# A nanobody against an IDEAL domain-containing protein

The starting design is a 114-residue nanobody set against a helical face of an IDEAL domain-containing protein. Every structure and binding effect described here is computed, not measured.

Target sequence: MNNDHSFQENTKALVVYKEQQAKVSVVEMYAQMILDEMEFNQKVKQLREQIDASLDSRNEALFMKLTEEYMALTR

Starting nanobody: QVQLVESGGGLVQAGGSLRLSCAASGSVLSLNPMGWYRQAPGKQRELVAAISRSGGTYYADSVKGRFTLSRDNAKNTVYLQMNSLKPEDTAVYYCNVLYDPPYWGQGTQVTVSS

Modelled complex:
């Protein structure tokens, strides 16, 4: 009576707990993927702005260096 | 969706001049820095000139002082004025956006005879 009911209750609680932990892990993984994509997009945007500025300042060496970095980042 | 049409190539003697044109669809020119590239047979495609959205320019050392890149926003066209042409300038010339070109057109052939 007592031990069977307590065991069944504890087993169900453990299953619910593990299912919630699995859902949290999936959410954390998805959130990390979104943050990684945002970081990549920001790097691309910053490089484009820097390349445009190097053209406007006529800095040829910087333009070539940044363009190589851009191609390596977006490959 | 993006279409770039190069024109103005041809056969010219050394010392001559050609003006290449690049017409782009839609707002591609107004939204993107642009470049002219060339590829000779057996060689890698190289950037010869670039222009920012605000008109800042870059020229490769091999063409500096001889080539002039300009933009005509009213006609949605960029131009490459090529002066004092040399046989080494012989190549297929391509126009494209500077970042992540979506495709390459057929280009326009420039042949400089000695």
């Amino acid at each position: 009576m007592n031990n069977d009911h307590s065991f069944q209750e504890n087993t169900k609680a453990l299953v619910v707990y593990k299912e919630q932990q699995a859902k949290v892990s999936v959410v954390e993984m998805y959130a990390q993927m979104i943050l990684d994509e945002m970081e990549f997009n920001q790097k691309v945007k910053q490089l484009r702005e820097q390349i445009d500025a190097s053209l406007d300042s006529r800095n040829e060496a910087l333009f070539m260096k940044l363009t190589e970095e851009y191609m390596a980042l977006t490959r | 969706q993006v279409q770039l049409v190069e024109s103005g190539g041809g056969l010219v003697q050394a010392g001559g001049s050609l003006r290449l044109s690049c017409a782009a669809s839609g707002s591609v020119l107004s939204l993107n820095p642009m470049g002219w590239y060339r590829q000779a047979p057996g060689k890698q495609r190289e950037l010869v000139a670039a222009i920012s959205r605000s008109g800042g320019t870059y020229y490769a050392d091999s063409v500096k002082g001889r080539f002039t890149l300009s933009r005509d926003n009213a006609k949605n066209t960029v131009y490459l004025q090529m002066n004092s042409l040399k046989p080494e300038d012989t190549a297929v010339y391509y126009c494209n956006v500077l970042y992540d070109p979506p495709y390459w057109g057929q280009g326009t052939q420039v042949t400089v005879s000695s």

Numbering runs sequentially along each chain, without an antibody numbering scheme. The binder's CDR2 loop lies along target residues Asp52 to Met64, while CDR3 reaches target Arg48, Ile51, Phe63 and Tyr70. From the framework, binder Leu47 rests on target Phe63, and binder Lys64 forms a salt bridge with target Glu60.

Each trial alters the template, meaning the best design so far, and is judged against it. Substitutions always refer to the binder.

## CDR2 and the surface from Leu55 to Met64

Trial 1 is Ala50Gly, removing a methyl group that only grazes target Leu55 and Phe63. After this substitution, the binder shows a large predicted loss in affinity and has no reliable pose. Such light contacts hardly explain the drop, though glycine may loosen the strand leading into CDR2.

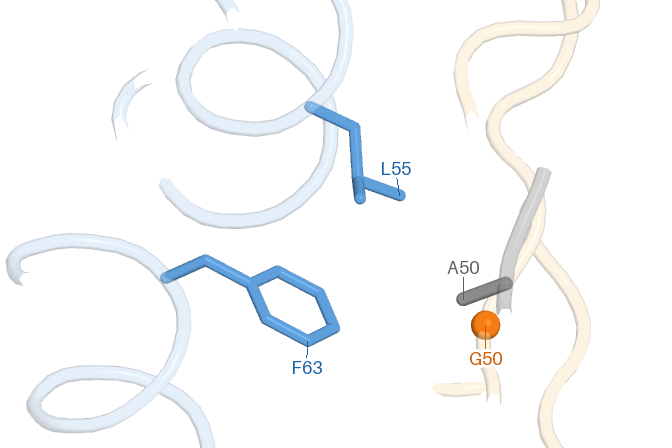
Ala50Gly beside target Leu55 and Phe63, with the old side chain gray, the new one orange and target residues blue. Throughout, dashed lines are the polar contacts of just the one model drawn; the text goes by what most predictions agree on, which may be fewer bonds.

Trial 2 combines Gly56Ile/Tyr58Leu. Binder Gly56 makes a backbone hydrogen bond to target Asp56, and binder Tyr58 lies against target Glu60, Phe63 and Met64. The pair is predicted to underperform the template by a wide margin. No dependable pose emerges; isoleucine could crowd the turn, or leucine could cover too little surface.

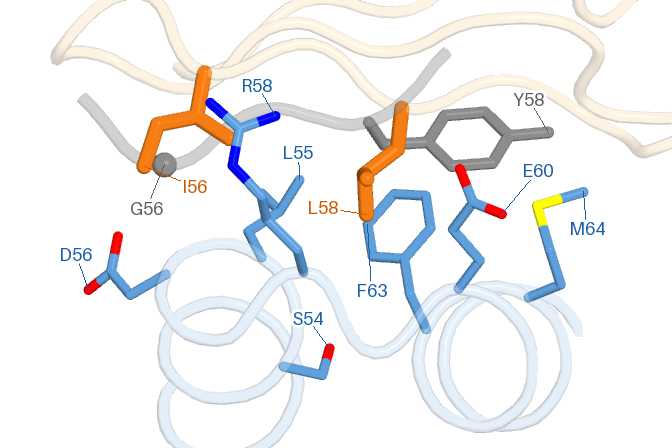
Gly56Ile/Tyr58Leu with target Asp56, Glu60, Phe63 and Met64.

Trial 3, Ser54Thr/Gly56Asp, changes two residues that hydrogen-bond to target Asp56. With these in place, the target is predicted to be engaged far worse, and the binder's placement is uncertain. A new carboxylate may repel target Asp56, although threonine's branching could also contribute.

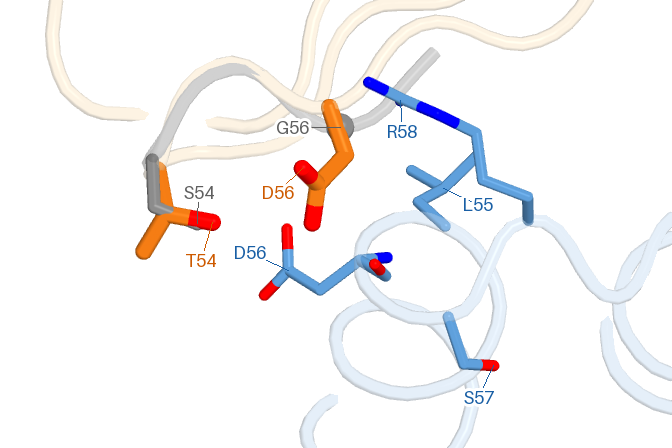
Ser54Thr/Gly56Asp laid onto the earlier pose, near target Leu55, Asp56 and Arg58.

Trial 4 tests Tyr58Trp alone, on the ring that covers target Glu60, Phe63 and Met64. This binder is predicted to grip the target better and becomes the template. Tryptophan touches the same three residues, so its broader ring probably buries this largely nonpolar patch more fully.

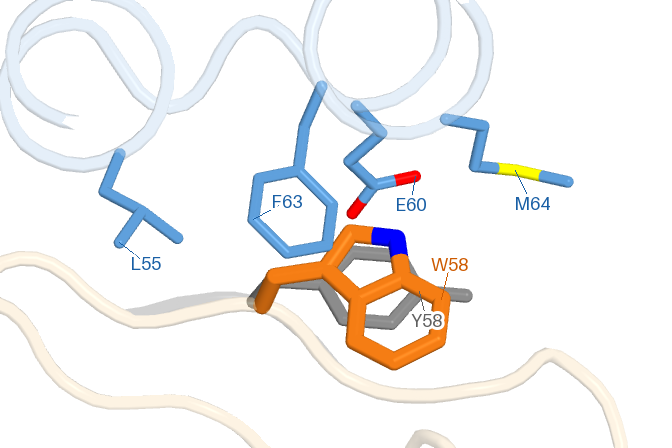
Tyr58Trp with target Leu55, Glu60, Phe63 and Met64.

## CDR3 beside Arg48 and Tyr70

Trial 5 is Asp100Ser. The aspartate forms a salt bridge with target Arg48 and both hydrogen-bonds to and leans on target Tyr70. All told, the variant is expected to bind much more weakly. It has no trustworthy pose, plausibly because short, neutral serine cannot replace the charge pairing that helps anchor CDR3.

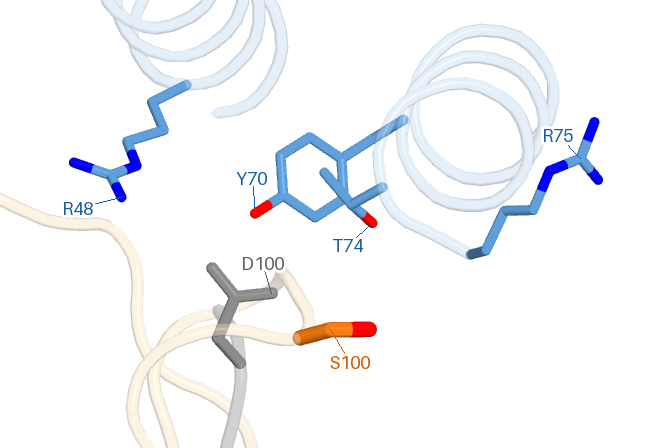
Asp100Ser with target Arg48, Tyr70 and Arg75.

## The CDR2 turn and its surroundings

Trial 6 introduces Ser52Asn/Gly56Arg. Binder Ser52 sits against target Leu55 and hydrogen-bonds to target Asp56; in this template, Gly56 only brushes target Leu55, Asp56 and Arg58. With both installed, the design is predicted to be a far inferior binder. No convincing pose is found, and either larger side chain might overfill the turn.

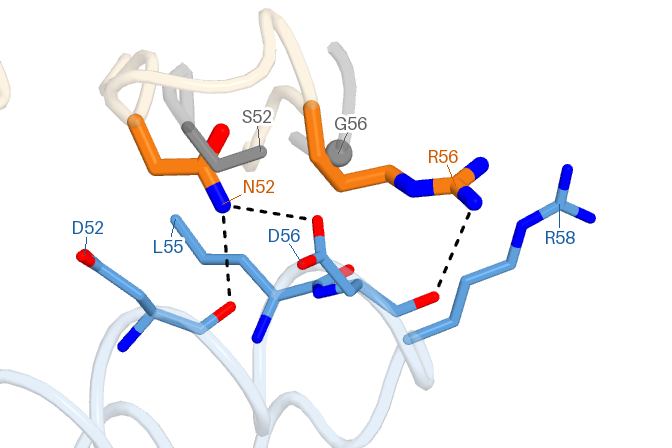
Ser52Asn/Gly56Arg with target Asp52, Leu55, Asp56 and Arg58.

Trial 7, Ser54Arg/Trp58Val, replaces a hydrogen-bond partner of target Asp56 and the ring over target Glu60, Phe63 and Met64. After these substitutions, predicted affinity falls. Binder Arg54 makes a salt bridge with target Asp56, but the pose shifts: Val58 meets target Leu55, Arg58 and Glu60, and binder Asp100 stops resting on target Tyr70. Lost aromatic coverage of target Phe63 and Met64 may outweigh the new charge pair.

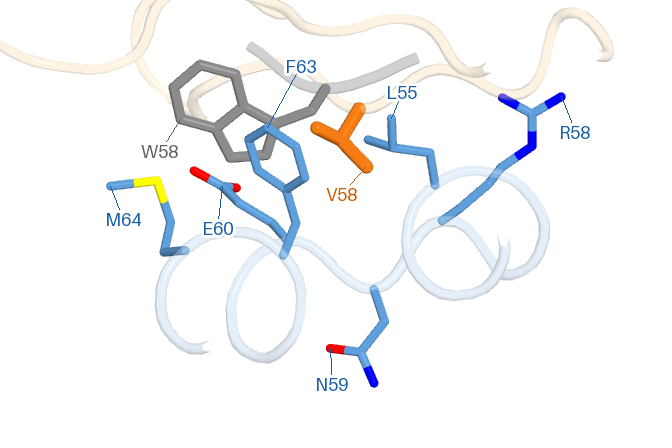
Trp58Val with target Leu55, Arg58, Glu60, Phe63 and Met64.

Trial 8 is Gly56Lys, at the glycine that skims target Leu55, Asp56 and Arg58. The variant is computed to fall far short of the template, without a reliable pose. Isoleucine, aspartate and arginine also fared badly here, though always alongside another substitution. Because their chemistries differ so much, the likely requirement is glycine's small size or its unusual backbone freedom.

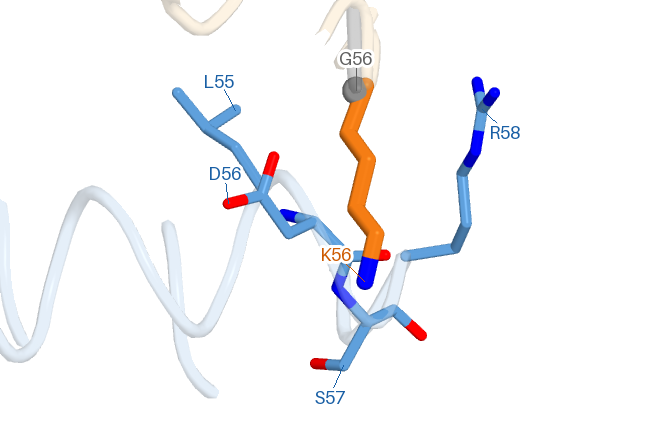
Gly56Lys laid onto the earlier pose, near target Leu55, Asp56 and Arg58.

Trial 9 makes Ile51Leu/Thr57Ala. Both original residues lightly touch target Leu55, and Thr57 also grazes target Arg58. With this pair in place, the modelled binder engages the target less well. The same faint contacts remain and do not explain the loss; a change in the loop's internal support is one possibility.

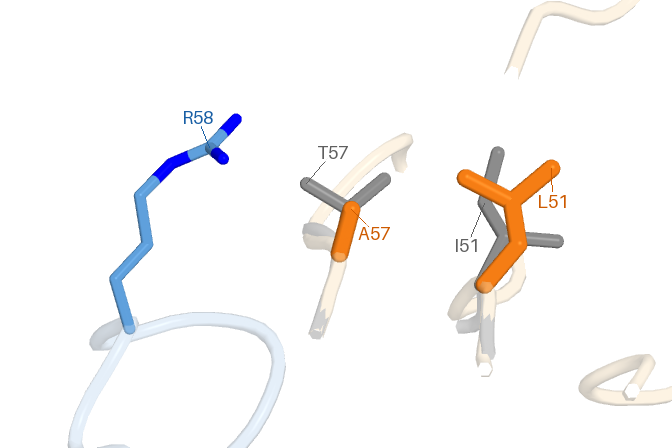
Ile51Leu/Thr57Ala near target Arg58.

## Where CDR2 and CDR3 meet the target helices

Trial 10 pairs Ser54Arg/Pro102Glu. Binder Ser54 hydrogen-bonds to target Asp56, while Pro102 has no consistent target contact. This binder is expected to grip better, and both substitutions enter the template. Binder Arg54 again forms a salt bridge with target Asp56, now with Trp58 retained, and Glu102 finds no steady partner. The salt bridge is an appealing explanation, but an indirect effect of replacing proline cannot be excluded.

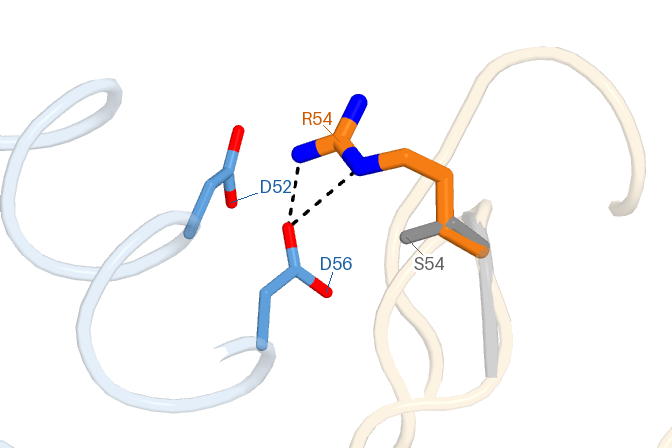
Ser54Arg with target Asp52 and Asp56.

Trial 11 is Tyr99Ser. The tyrosine lies against target Arg48, Ile51 and Tyr70, hydrogen-bonding to target Asp52 and the Arg48 backbone. Overall, the variant is predicted to bind far more weakly. Serine still contacts target Arg48 and Tyr70 but misses Ile51 and Asp52, and binder Asp100 loses its packing on target Tyr70. Binder Asn32 and Pro33 pick up target Arg48 and Ile51 respectively, apparently too little to replace the ring.

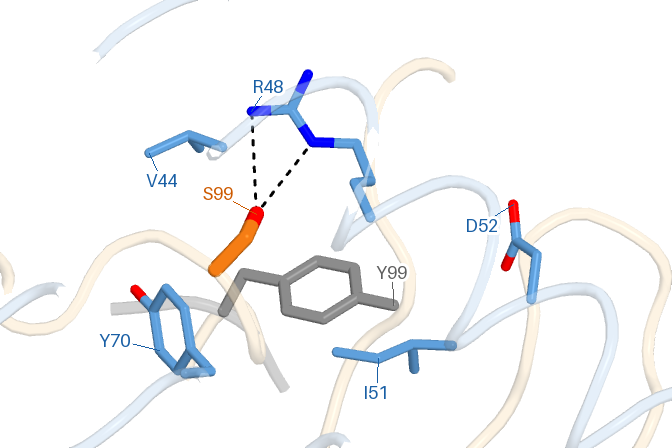
Tyr99Ser with target Arg48, Ile51, Asp52 and Tyr70.

Trial 12 makes Trp58Tyr/Leu98Tyr. Binder Trp58 covers target Glu60, Phe63 and Met64, and Leu98 rests on target Phe63. With these installed, the design is predicted to be a superior binder and becomes the template. The restored Tyr58 keeps the same partners, but the pose shifts. Binder Tyr98 packs against target Ile51, Thr67 and Tyr70, with hydrogen bonds to Thr67 and, through backbone, Arg48.

Binder Tyr99 gives up its packing on target Arg48, while CDR1 moves in: Asn32 hydrogen-bonds to that arginine, and Pro33 meets it and target Asp52. A close approach between like charges, binder Asp61 and target Glu60, also disappears. A ring with a hydroxyl seems well suited to the mixed surface around position 98, though neither substitution is tested alone in this template.

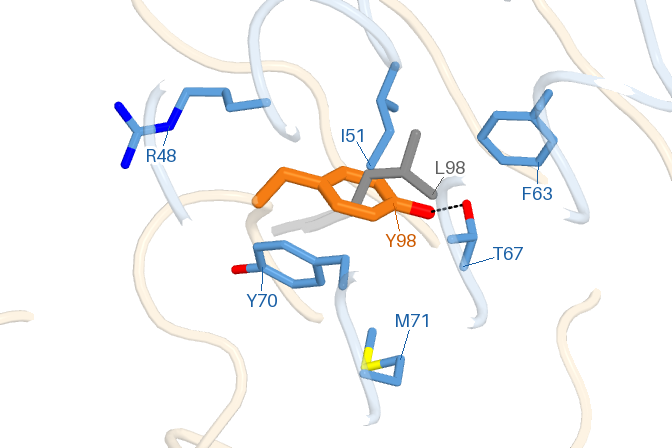
Leu98Tyr, with the old binder laid onto the new pose, among target Arg48, Ile51, Phe63, Thr67 and Tyr70.

Trial 13 is Ser52Trp. The serine now nestles against target Asp52 and Leu55 while hydrogen-bonding to target Asp56. After the substitution, computed affinity drops sharply and no credible pose remains. Tryptophan probably cannot fit where a small hydroxyl sits so close to the helix.

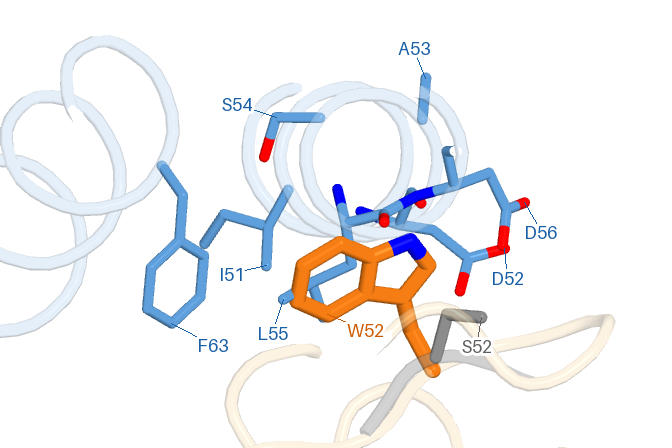
Ser52Trp laid onto the earlier pose, near target Asp52, Leu55 and Asp56.

## The loops around Arg48, Arg58 and Tyr70

Trial 14 introduces Asn32Gln/Tyr98Gln. Binder Asn32 touches and hydrogen-bonds to target Arg48, and Tyr98 links target Arg48, Ile51, Thr67 and Tyr70. The variant is predicted to trail the template badly, with no settled pose. Glutamine at 98 lacks the ring's packing surface, and the longer amide at 32 may be misplaced; either could be responsible.

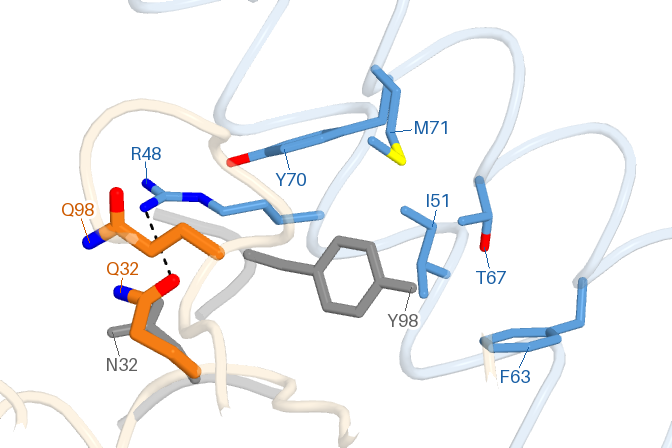
Asn32Gln/Tyr98Gln with target Arg48, Ile51, Thr67 and Tyr70.

Trial 15 tests Ile51Arg/Thr57Ile. Binder Ile51 grazes target Leu55, and Thr57 now hydrogen-bonds to target Arg58. With these in place, the target is predicted to be engaged about as well as before, so the template stays. Binder Arg51 remains peripheral, Ile57 only brushes target Leu55 and Arg58, and binder Pro33 gains contact with target Ile51. The lost hydrogen bonds appear dispensable or compensated.

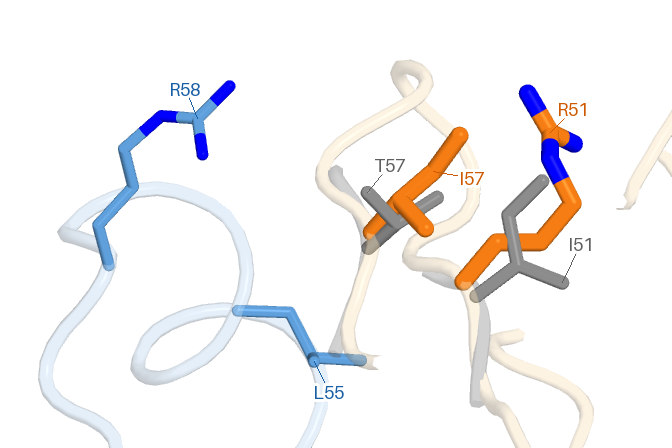
Ile51Arg/Thr57Ile with target Leu55 and Arg58.

Trial 16 is Tyr99Gln/Pro101Leu. Binder Tyr99 makes backbone hydrogen bonds with target Arg48 and Tyr70, while Pro101 sits against target Phe40, Val44 and Tyr70. This binder is expected to grip less well. Gln99 keeps only the bond to target Tyr70, and Leu101 just reaches target Phe40. Binder Asp100 and Glu102 lose the salt bridges they make to target Arg75 in the template. Binder Asp61 again approaches target Glu60, though Pro33 gains target Ile51. Together, the substitutions seem to unseat the tip of CDR3.

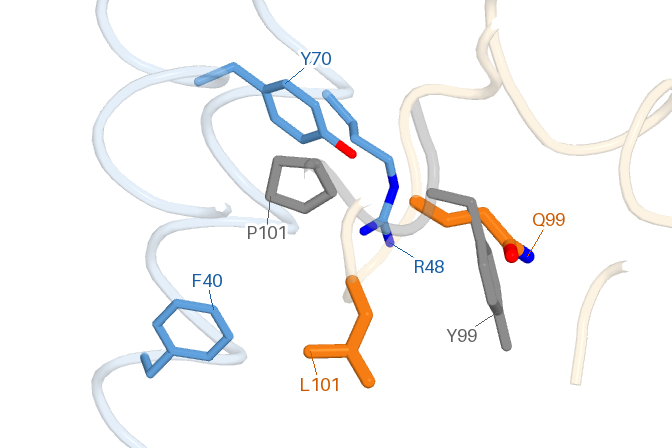
Tyr99Gln/Pro101Leu, with the old binder laid onto the new pose, near target Phe40, Arg48 and Tyr70.

Trial 17 combines Ser52Asp/Tyr99Ala. Binder Ser52 contacts target Asp52, Leu55 and Asp56, and Tyr99 has its backbone bonds to target Arg48 and Tyr70. On balance, the variant is predicted to bind much more weakly, and its pose is unresolved. A carboxylate between two target aspartates would be repelled, and alanine may also leave CDR3 poorly supported.

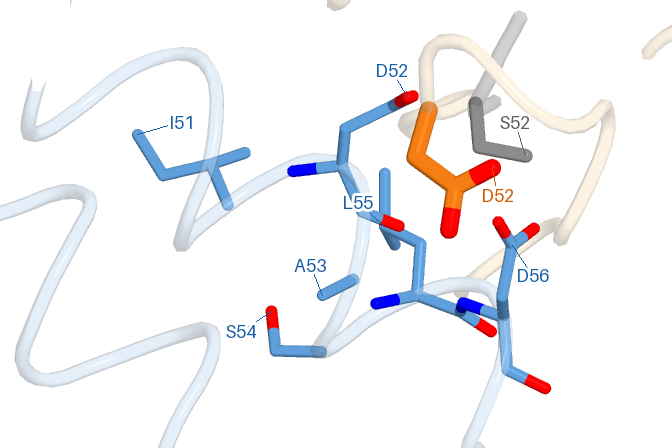
Ser52Asp laid onto the earlier pose, near target Asp52, Leu55 and Asp56.

## The whole interface

The best design is the template from trial 12, which differs from the start by Ser54Arg/Leu98Tyr/Pro102Glu, with position 58 back at tyrosine. It is predicted to bind far better than the starting nanobody, and its modelled interface carries moderate confidence.

Final nanobody: QVQLVESGGGLVQAGGSLRLSCAASGSVLSLNPMGWYRQAPGKQRELVAAISRRGGTYYADSVKGRFTLSRDNAKNTVYLQMNSLKPEDTAVYYCNVYYDPEYWGQGTQVTVSS

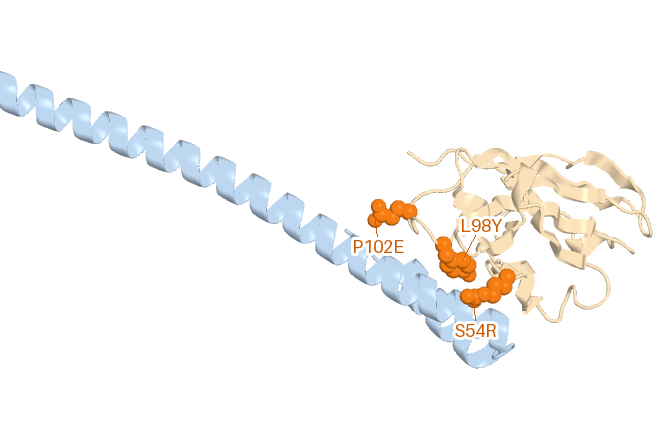
The final complex, with the target pale blue, the binder pale orange and side chains that differ from the start as orange spheres.

## What this target wants from a binder

The predictions favor aromatic side chains on two patches. Tyrosine or tryptophan at binder position 58 covers target Glu60, Phe63 and Met64, and binder Tyr98 spans target Ile51, Thr67 and Tyr70. Binder Tyr99 is worth keeping, as is Pro101 against target Phe40 and Val44. Framework residues extend the packing, with Leu47 on target Phe63 and Met64, and Tyr37 and Trp104 on target Met71.

Around these patches, the models favor complementary charge. Binder Arg53 and Arg54 face target Asp52 and Asp56, binder Lys64 meets target Glu60, and binder Asp100 and Glu102 pair with target Arg75. Binder Asn32 supplies a hydrogen bond to target Arg48.

Near target Leu55, they favor the small residues already in CDR2: Ala50, Ser52 and Gly56. Binder positions 51 and 57 allow some change, depending on the residues and template. The predictions argue against adding bulk at 52 or 56, placing acids beside the target's aspartates, trimming Ala50 to glycine, neutralizing Asp100, and trading the rings at 58, 98 or 99 for smaller side chains.